# Fitting a minibinder to a strand edge on a Prunus Agenet protein

An exposed β-strand poses an awkward chemical problem. Its backbone can already hydrogen-bond to water, so a binder must replace those bonds while also fitting the greasy, polar and charged side chains nearby. Here that surface belongs to an Agenet domain-containing protein from Prunus, and its partner is a 65-residue minibinder. Every structure and binding outcome below comes from computation, with nothing measured at the bench.

Target sequence, possibly one domain of the protein: MGFPRAKAFKEGKRVEVCSREDGFQGSYYGATILQNTGDNKYKVKYNRLVSEDDHSIPLEEVVEGDEIRPLPPLPPPKKTKAGFADGDRVDAFDNDGWWSGIITGKVGCYFGVYFETGHHIGYPERMLRHHMDWRNGEWFFYH

Starting binder: MDSWTYLQPAGKNEKKTLAQMRRYLDRIERDLSDDYDISYEFNIVTTPDGETYFELIIYLRRRRR

Predicted starting complex, target first:
């Protein structure tokens, strides 16, 4: 049975890991492919997460290929004065990773972000990006 | 008045986590205090299963002139 395969990630490619593990849903952590281990699994080295046993050592693990996506493309130059509007889906950079949430408003130079966990946290624009989904080899951008 | 809640698990290195939260609060005060009155609460929360979280609630009210 000959279904098209998704392209394999090459060793050295920078990716994001979006783990299905409890506590990581809605997060994206930067990593580098170390090895294609077969069966649609990859060994990765995280760019910022470290081993719990030795914090000088980057965390490495084997993840499923469907937990991996390429780095999102750079967005086009901003066309709006605010950069982000209420209701925009965003990722906020915190705790060494990107966490998905919804813009709730602006307070000075900060934007409030509401997370599915019920948390509401303010971030400056430089810690935010528009959320993009990776589906079937294509990027989707939502407002 | 707006409020933000910055919640962090205490983790293995509580001193590092508290320093991270202090830096966040310091940035908020530096960036917003010209136009906003800022106050906060800090709490230590323990879940029924014994996990400890640090909670920083930041209250923001725009000043009238």
């Amino acid at each position: 049975m000959g279904f098209p395969r998704a392209k394999a990630f090459k060793e050295g490619k920078r990716v994001e890991v979006c783990s299905r593990e409890d506590g990581f849903q809605g997060s994206y952590y930067g990593a580098t492919i170390l090895q294609n281990t077969g069966d649609n699994k990859y060994k990765v080295k995280y760019n910022r997460l470290v081993s719990e046993d030795d914090h000088s050592i980057p965390l490495e693990e084997v993840v499923e290929g469907d937990e991996i996506r390429p780095l999102p493309p750079l967005p086009p130059p901003k066309k709006t004065k605010a950069g982000f509007a209420d209701g925009d889906r965003v990722d906020a950079f915190d705790n060494d990773g990107w966490w998905s949430g919804i813009i709730t408003g602006k307070v000075g130079c900060y934007f409030g972000v509401y997370f599915e966990t019920g948390h509401h946290i303010g971030y400056p624009e430089r810690m935010l990006r528009h959320h993009m989904d990776w589906r079937n080899g294509e990027w989707f951008f939502y407002h | 008045m707006d409020s933000w809640t910055y919640l962090q698990p205490a983790g293995k290195n509580e001193k590092k986590t508290l320093a991270q939260m202090r830096r966040y609060l310091d940035r908020i005060e530096r960036d917003l205090s010209d136009d906003y009155d800022i106050s906060y609460e800090f709490n230590i929360v323990t879940t029924p299963d014994g996990e400890t979280y640090f909670e920083l609630i930041i209250y923001l009210r725009r000043r009238r002139r």

In the starting model, the binder's first strand pairs with the target through a backbone hydrogen bond from Thr5 to target His120. The binder's helix runs alongside, reaching from target Asn95 to Tyr110. Each step makes one or two swaps in the reference, meaning the best binder so far.

## The first strand and the helix beside it

Step 1, Trp4→Phe, is predicted to impair binding. On the first strand, Trp4 lies against target Val107, Tyr110, His120, Ile121 and Gly122. Phenylalanine reaches the same residues, though its smaller ring may cover them less fully. The salt bridge from binder Lys12 to target Glu52 also disappears, so the cause is uncertain. The starting design remains the reference.

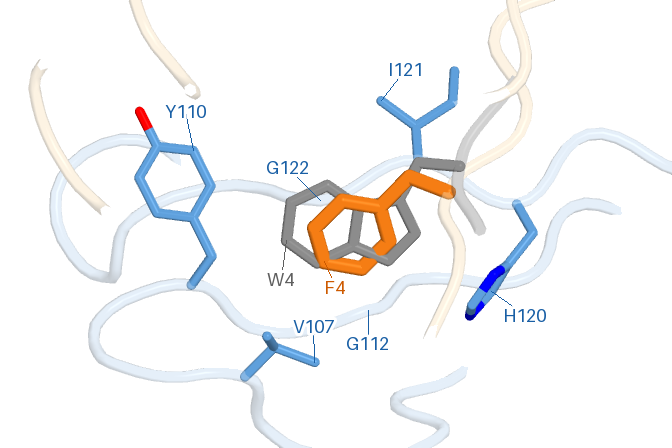
Trp4→Phe, with the old side chain in gray, the new in orange, and target residues including Val107, Tyr110 and Ile121 in blue. Dashes in these pictures mark polar contacts in a single prediction; the discussion ignores those that don't recur across predictions.

Step 2 combines Leu7→Met with Arg27→Asp and is predicted to improve binding. On the strand, methionine rests against target His119 as leucine does. On the helix, Arg27 sits near the similarly positive target Arg126, whereas aspartate only grazes target Tyr110. Relief of charge repulsion is a plausible explanation, although neither swap is tested alone. Both enter the reference.

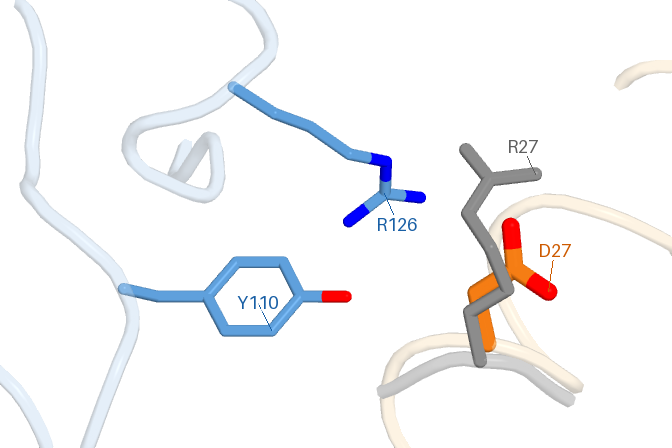
Arg27→Asp beside target Tyr110 and Arg126.

Step 3, Ile28→Leu, is predicted to be harmless but no help. Either isomer leans from the helix onto target Tyr110, suggesting some freedom in the shape of this hydrophobic contact. Binder Gln20 gains a hydrogen bond to target Asp94 without evident benefit, and the reference keeps Ile28.

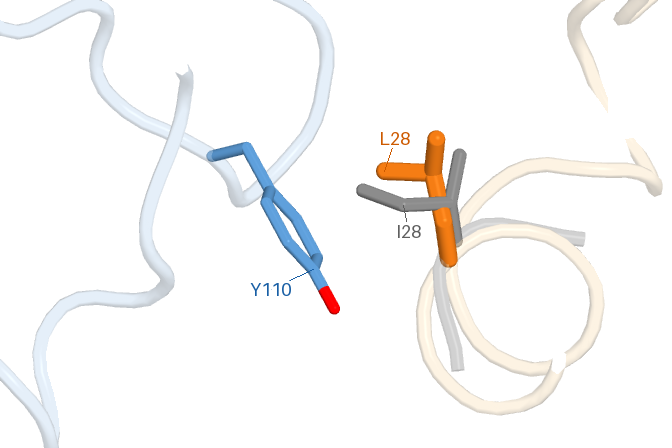
Ile28→Leu next to target Tyr110.

Step 4, Trp4→His, is expected to reduce affinity sharply. Of the tryptophan's partners, histidine retains only target Gly122. The small, polar ring probably leaves much of the hydrophobic patch uncovered, and a new salt bridge from binder Lys16 to target Asp96 does not compensate. Trp4 stays.

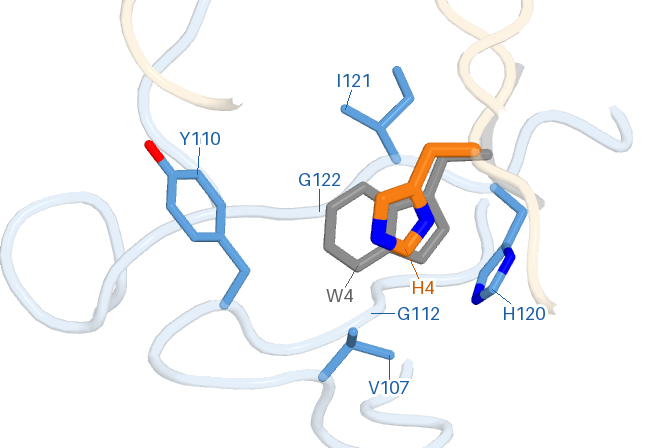
Trp4→His among target Val107, Tyr110, His120, Ile121 and Gly122.

With Trp4→Met and Thr5→Ser, the step 5 design is predicted to bind more weakly. Methionine touches only target Tyr110, and binder Leu32 loses target Val107. Ser5 still hydrogen-bonds to the backbone of target His120, so lost coverage at position 4 is the likelier cause, though the pair cannot be separated. Binder Gln20 and Asp31 gain polar links to target Asp94 and Arg126, respectively, but neither swap is kept.

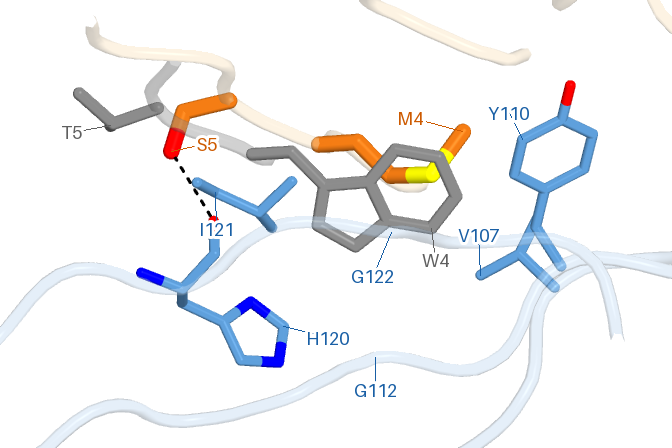
Trp4→Met and Thr5→Ser with target Val107, Tyr110 and the stretch from His120 to Gly122.

Step 6, Gln20→Leu, is predicted to destabilize the complex severely. The glutamine reaches from the helix to hydrogen-bond with target Asn95. Leucine's side chain cannot make that bond and finds no lasting partner, which suggests that this end of the site needs polar chemistry. Gln20 is retained.

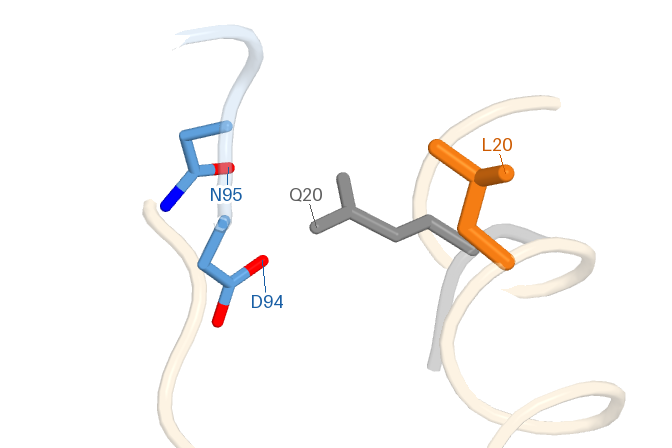
Gln20→Leu near target Asp94 and Asn95.

Step 7, Met7→Pro, is expected to enhance affinity. Proline keeps methionine's contact with target His119 and adds one with Ile121. Lacking an amide hydrogen, proline often disrupts strands, but here its compact ring appears to fit and may also hold the backbone in a useful shape. The reference now carries Pro7 and Asp27.

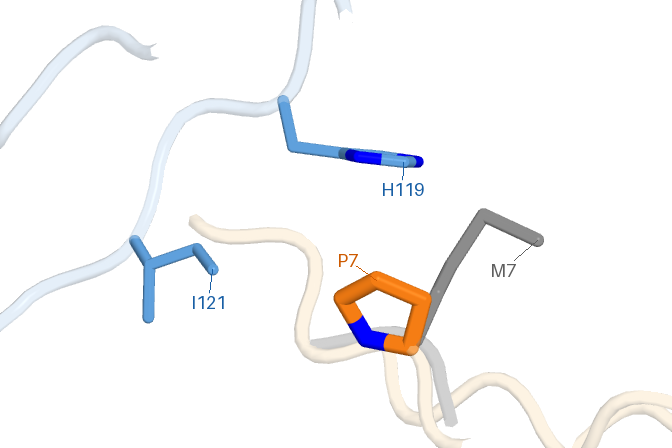
Met7→Pro alongside target His119 and Ile121.

Step 8, Tyr24→Trp, is predicted to be very harmful. From the helix, tyrosine lies against target Ile121 and hydrogen-bonds to the backbone of Gly122. Tryptophan gives up both for target Tyr123 and Pro124, and binder Pro7 loses Ile121 too. Although binder Asp31 picks up target Cys109, the bulkier ring seems unable to reproduce tyrosine's fit, and the swap is dropped.

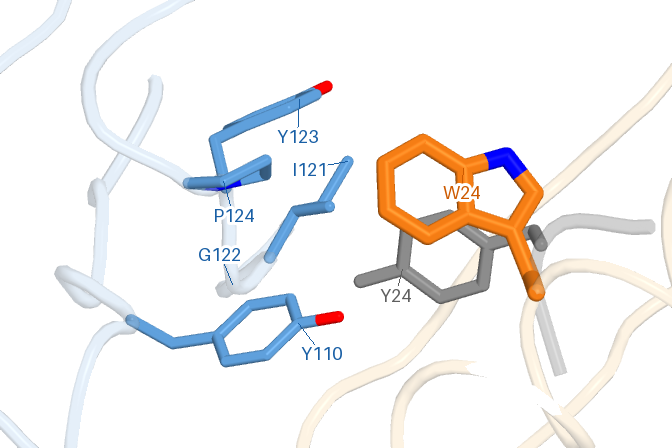
Tyr24→Trp with target Tyr110 and the segment from Ile121 to Pro124.

## The hydrophobic flank and the polar rim

In step 9, Thr5→Val and Tyr36→Glu are predicted to impair binding greatly. In the reference, Thr5 pairs with the target strand, while Tyr36, on the second strand, covers target Val107 and hydrogen-bonds to the backbone of Gly108. The variant cannot be placed reliably, so its contacts are unknown. A carboxylate beside a hydrophobic patch could be costly, but valine may share the blame. Both swaps are discarded.

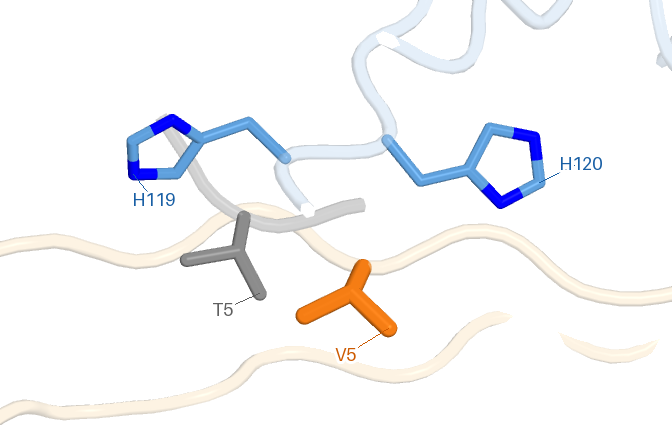
Thr5→Val beside target His119 and His120.

Step 10 brings Gln8→Leu and Leu32→Val, and the design is predicted to bind far more weakly. Gln8 normally hydrogen-bonds from the first strand to target Asn95, and Leu32 spans target Val107, Gly108 and Tyr110 from the helix. Removing an amide and shortening a hydrophobic side chain could each hurt, but the modelled arrangement is too uncertain to tell. The reference stands.

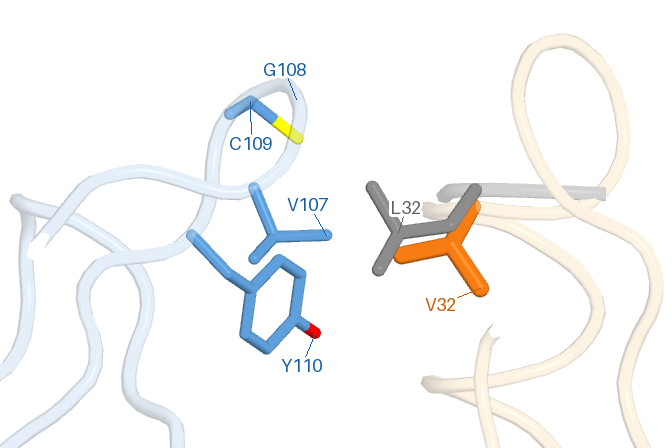
Leu32→Val, with the variant laid onto the earlier design's pose, near target Val107, Gly108, Cys109 and Tyr110.

Step 11, Lys12→Arg with Leu60→Met, is expected to leave affinity about the same. In the binder's loop, arginine preserves the salt bridge to target Glu52 and also nestles against that residue. On the third strand, methionine settles onto target Val107, which leucine only brushes. These extra contacts bring no clear advantage, and neither swap is adopted.

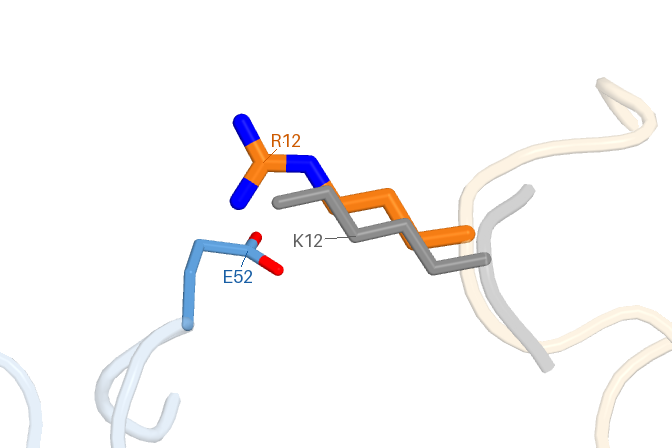
Lys12→Arg beside target Glu52.

Step 12, Gln8→Arg, is predicted to destabilize the complex. Arginine keeps the hydrogen bond to target Asn95 and adds a salt bridge to Asp94. However, binder Tyr6 loses its hydrogen bond and packing with Asp94, and binder Gln20 lets go of Asn95. The new charge pair apparently displaces a more valuable network, so Gln8 stays.

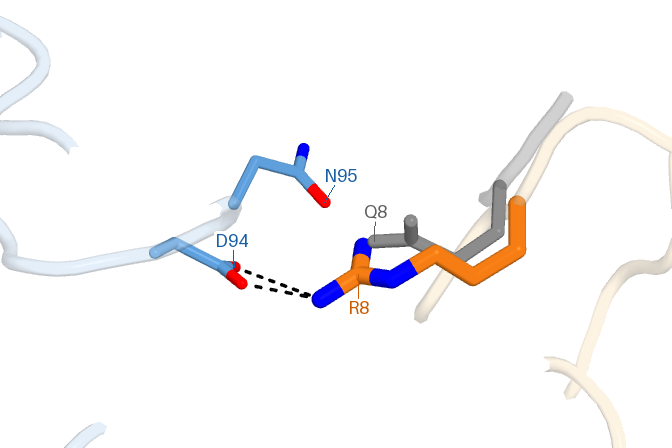
Gln8→Arg with target Asp94 and Asn95.

Together, Pro7→Gly and Lys12→Leu in step 13 are expected to reduce affinity greatly. Glycine loses proline's contacts with target His119 and Ile121 and probably loosens the strand. Leucine touches target Glu52 but cannot pair with its charge. New contacts from binder Tyr53 to target His119 and binder Leu60 to target Val107 do not make up the difference, and the reference is unchanged.

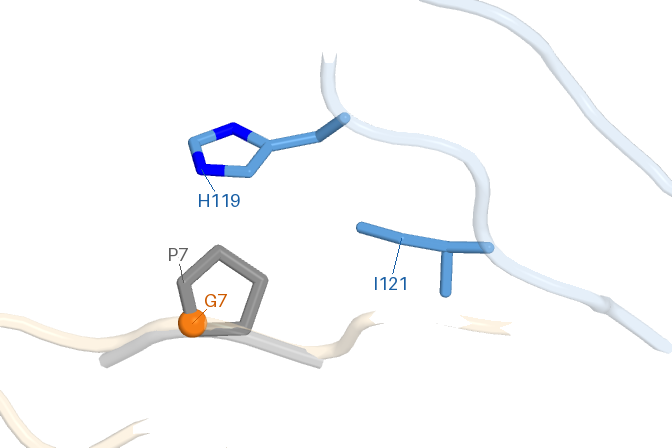
Pro7→Gly next to target His119 and Ile121.

Step 14, Leu32→Phe with Tyr36→Phe, is predicted to be roughly neutral. Phe32 retains target Val107 and Tyr110 but loses Gly108. Phe36, with no hydroxyl, gives up the hydrogen bond to target Gly108 yet lies against both it and Val107. Hydrophobic cover seems to matter more here than that bond. With no gain, neither swap is carried forward.

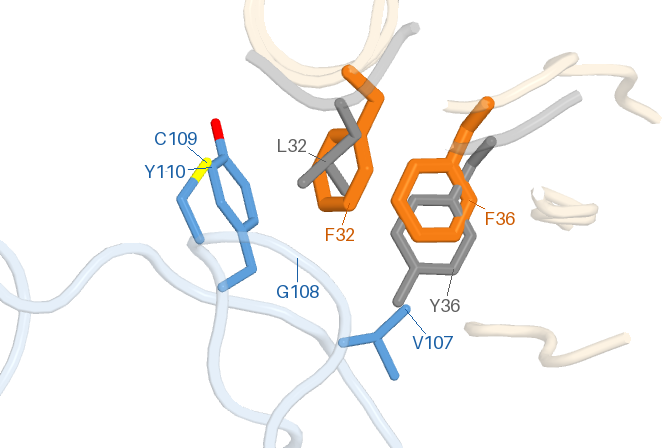
Leu32→Phe and Tyr36→Phe around target Val107, Gly108, Cys109 and Tyr110.

Step 15 pairs Lys12→Glu with Tyr36→Gln and is predicted to be strongly harmful. Glu12 has the same charge as target Glu52 and makes no lasting contact. Gln36 leaves target Val107 and Gly108 to hydrogen-bond with the backbone of Lys106. The whole binder shifts, bringing its Trp4 against target Phe111 and Gly112 while its Tyr6 loses target Asp94 and Ile121. Either swap could contribute, and both are dropped.

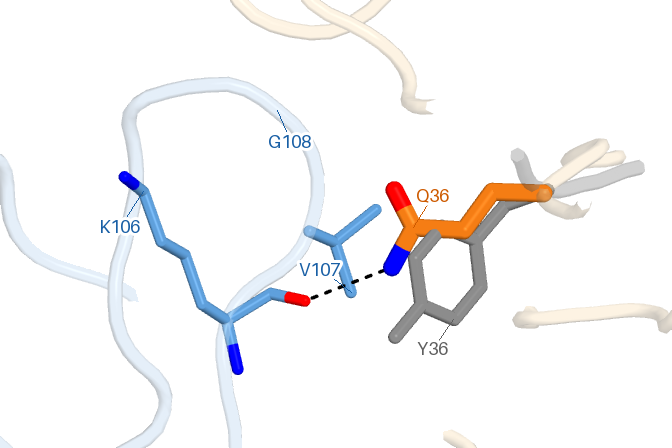
Tyr36→Gln, with the old binder laid onto the new pose, near target Lys106, Val107 and Gly108.

Step 16, Lys12→Asn, is predicted to be harmless. The salt bridge to target Glu52 vanishes with nothing in its place, so it appears dispensable. That turns suspicion toward Gly7 in step 13 and Gln36 in step 15, although leucine or glutamate at position 12 could carry penalties of their own. The reference keeps Lys12.

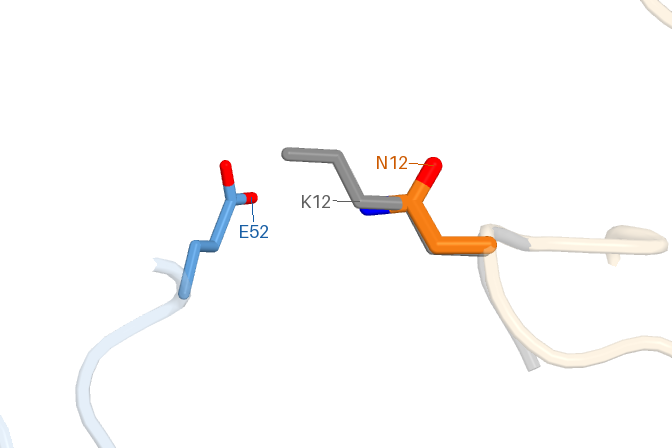
Lys12→Asn near target Glu52.

## The central aromatics and their neighbours

With Trp4→Phe and Asp27→Asn, the step 17 design is predicted to bind about as tightly as the reference. Phenylalanine again keeps tryptophan's partners, and asparagine, like aspartate, only skims the target. Binder Leu60 takes over from Leu32 in touching target Val107. The contacts do not explain why Phe4 is tolerated here but not in step 1, and both the background and the accompanying swap differ. Neither change is kept.

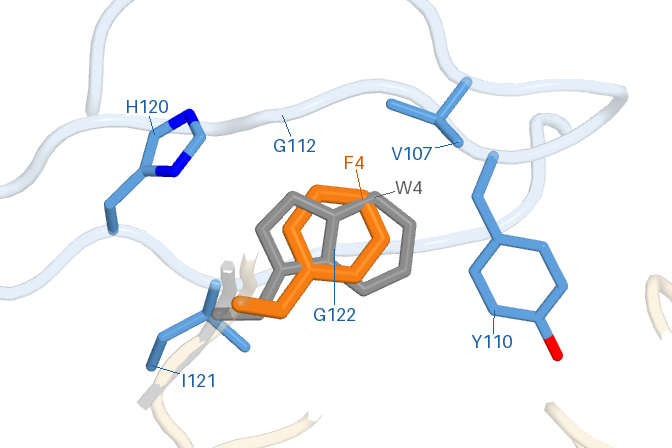
Trp4→Phe amid target Val107, Tyr110, His120, Ile121 and Gly122.

Step 18, Gln8→Arg with Leu60→Phe, is predicted to impair binding severely. Arginine keeps the bond to target Asn95, but binder Tyr6 and Gln20 again lose target Asp94 and Asn95, this time with no new salt bridge. Phe60 makes firmer contact with target Val107 than leucine does. The larger setback compared with step 12 suggests that Phe60 nonetheless adds a cost, at least alongside Arg8. The reference holds.

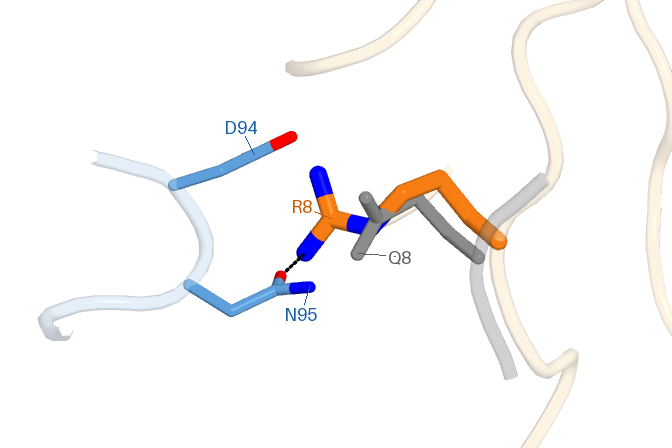
Gln8→Arg beside target Asp94 and Asn95.

In step 19, Tyr6→Lys and Tyr24→Leu are predicted to destabilize the complex greatly. Both tyrosines rest on target Ile121, with Tyr6 hydrogen-bonding to target Asp94 and Tyr24 to the backbone of target Gly122. No trustworthy placement emerges for the variant. Losing both rings and their hydroxyls is a plausible cause, though the share of each is unknown, and the swaps are discarded.

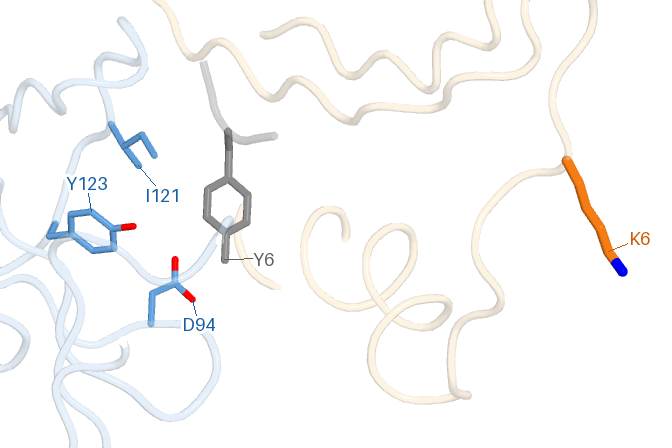
Tyr6→Lys, with the variant laid onto the earlier design's pose, near target Asp94, Ile121 and Tyr123.

## The interface as a whole

The best design is the reference from step 7, which differs from the start by Leu7→Pro and Arg27→Asp. It is predicted to bind far more tightly than the starting binder, and its interface is modelled with confidence.

Final binder: MDSWTYPQPAGKNEKKTLAQMRRYLDDIERDLSDDYDISYEFNIVTTPDGETYFELIIYLRRRRR

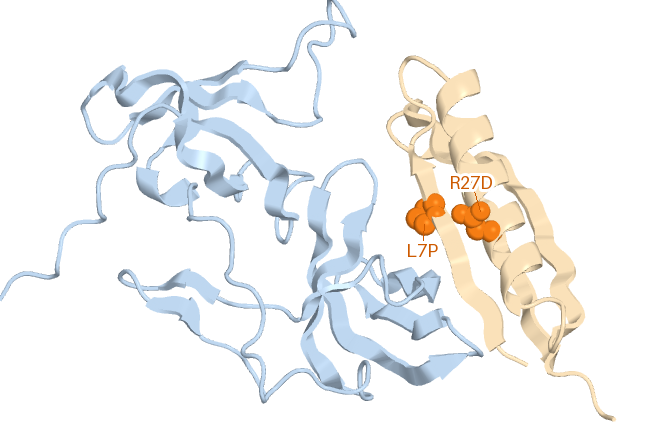
The final complex, with the target in pale blue, the binder in pale orange, and the changed side chains, Pro7 and Asp27, as orange spheres.

The predictions favor a binder strand paired with target His120 and surrounded by well-fitted rings. Binder position 4 wants a broad hydrophobic aromatic: tryptophan is safest, phenylalanine is tolerated in one setting, and histidine does badly. Proline is the preferred residue tried at position 7. Position 24 favors tyrosine over the larger tryptophan, and Tyr6 offers a similar mix of packing and hydrogen bonding, though it is never changed alone.

Near target Asp94 and Asn95, the models favor preserving the network of binder Tyr6, Gln8 and Gln20, and avoiding arginine at 8 or leucine at 20. Over target Val107 and Tyr110, binder positions 28, 32 and 36 accept hydrophobic replacements of similar or greater size, while the pairs that shorten 32 or put glutamate or glutamine at 36 fare poorly. Position 27, near target Arg126, seems best without a positive charge. The salt bridge at binder position 12 appears optional, and the predictions give no reason to add peripheral contacts at the expense of the central ones.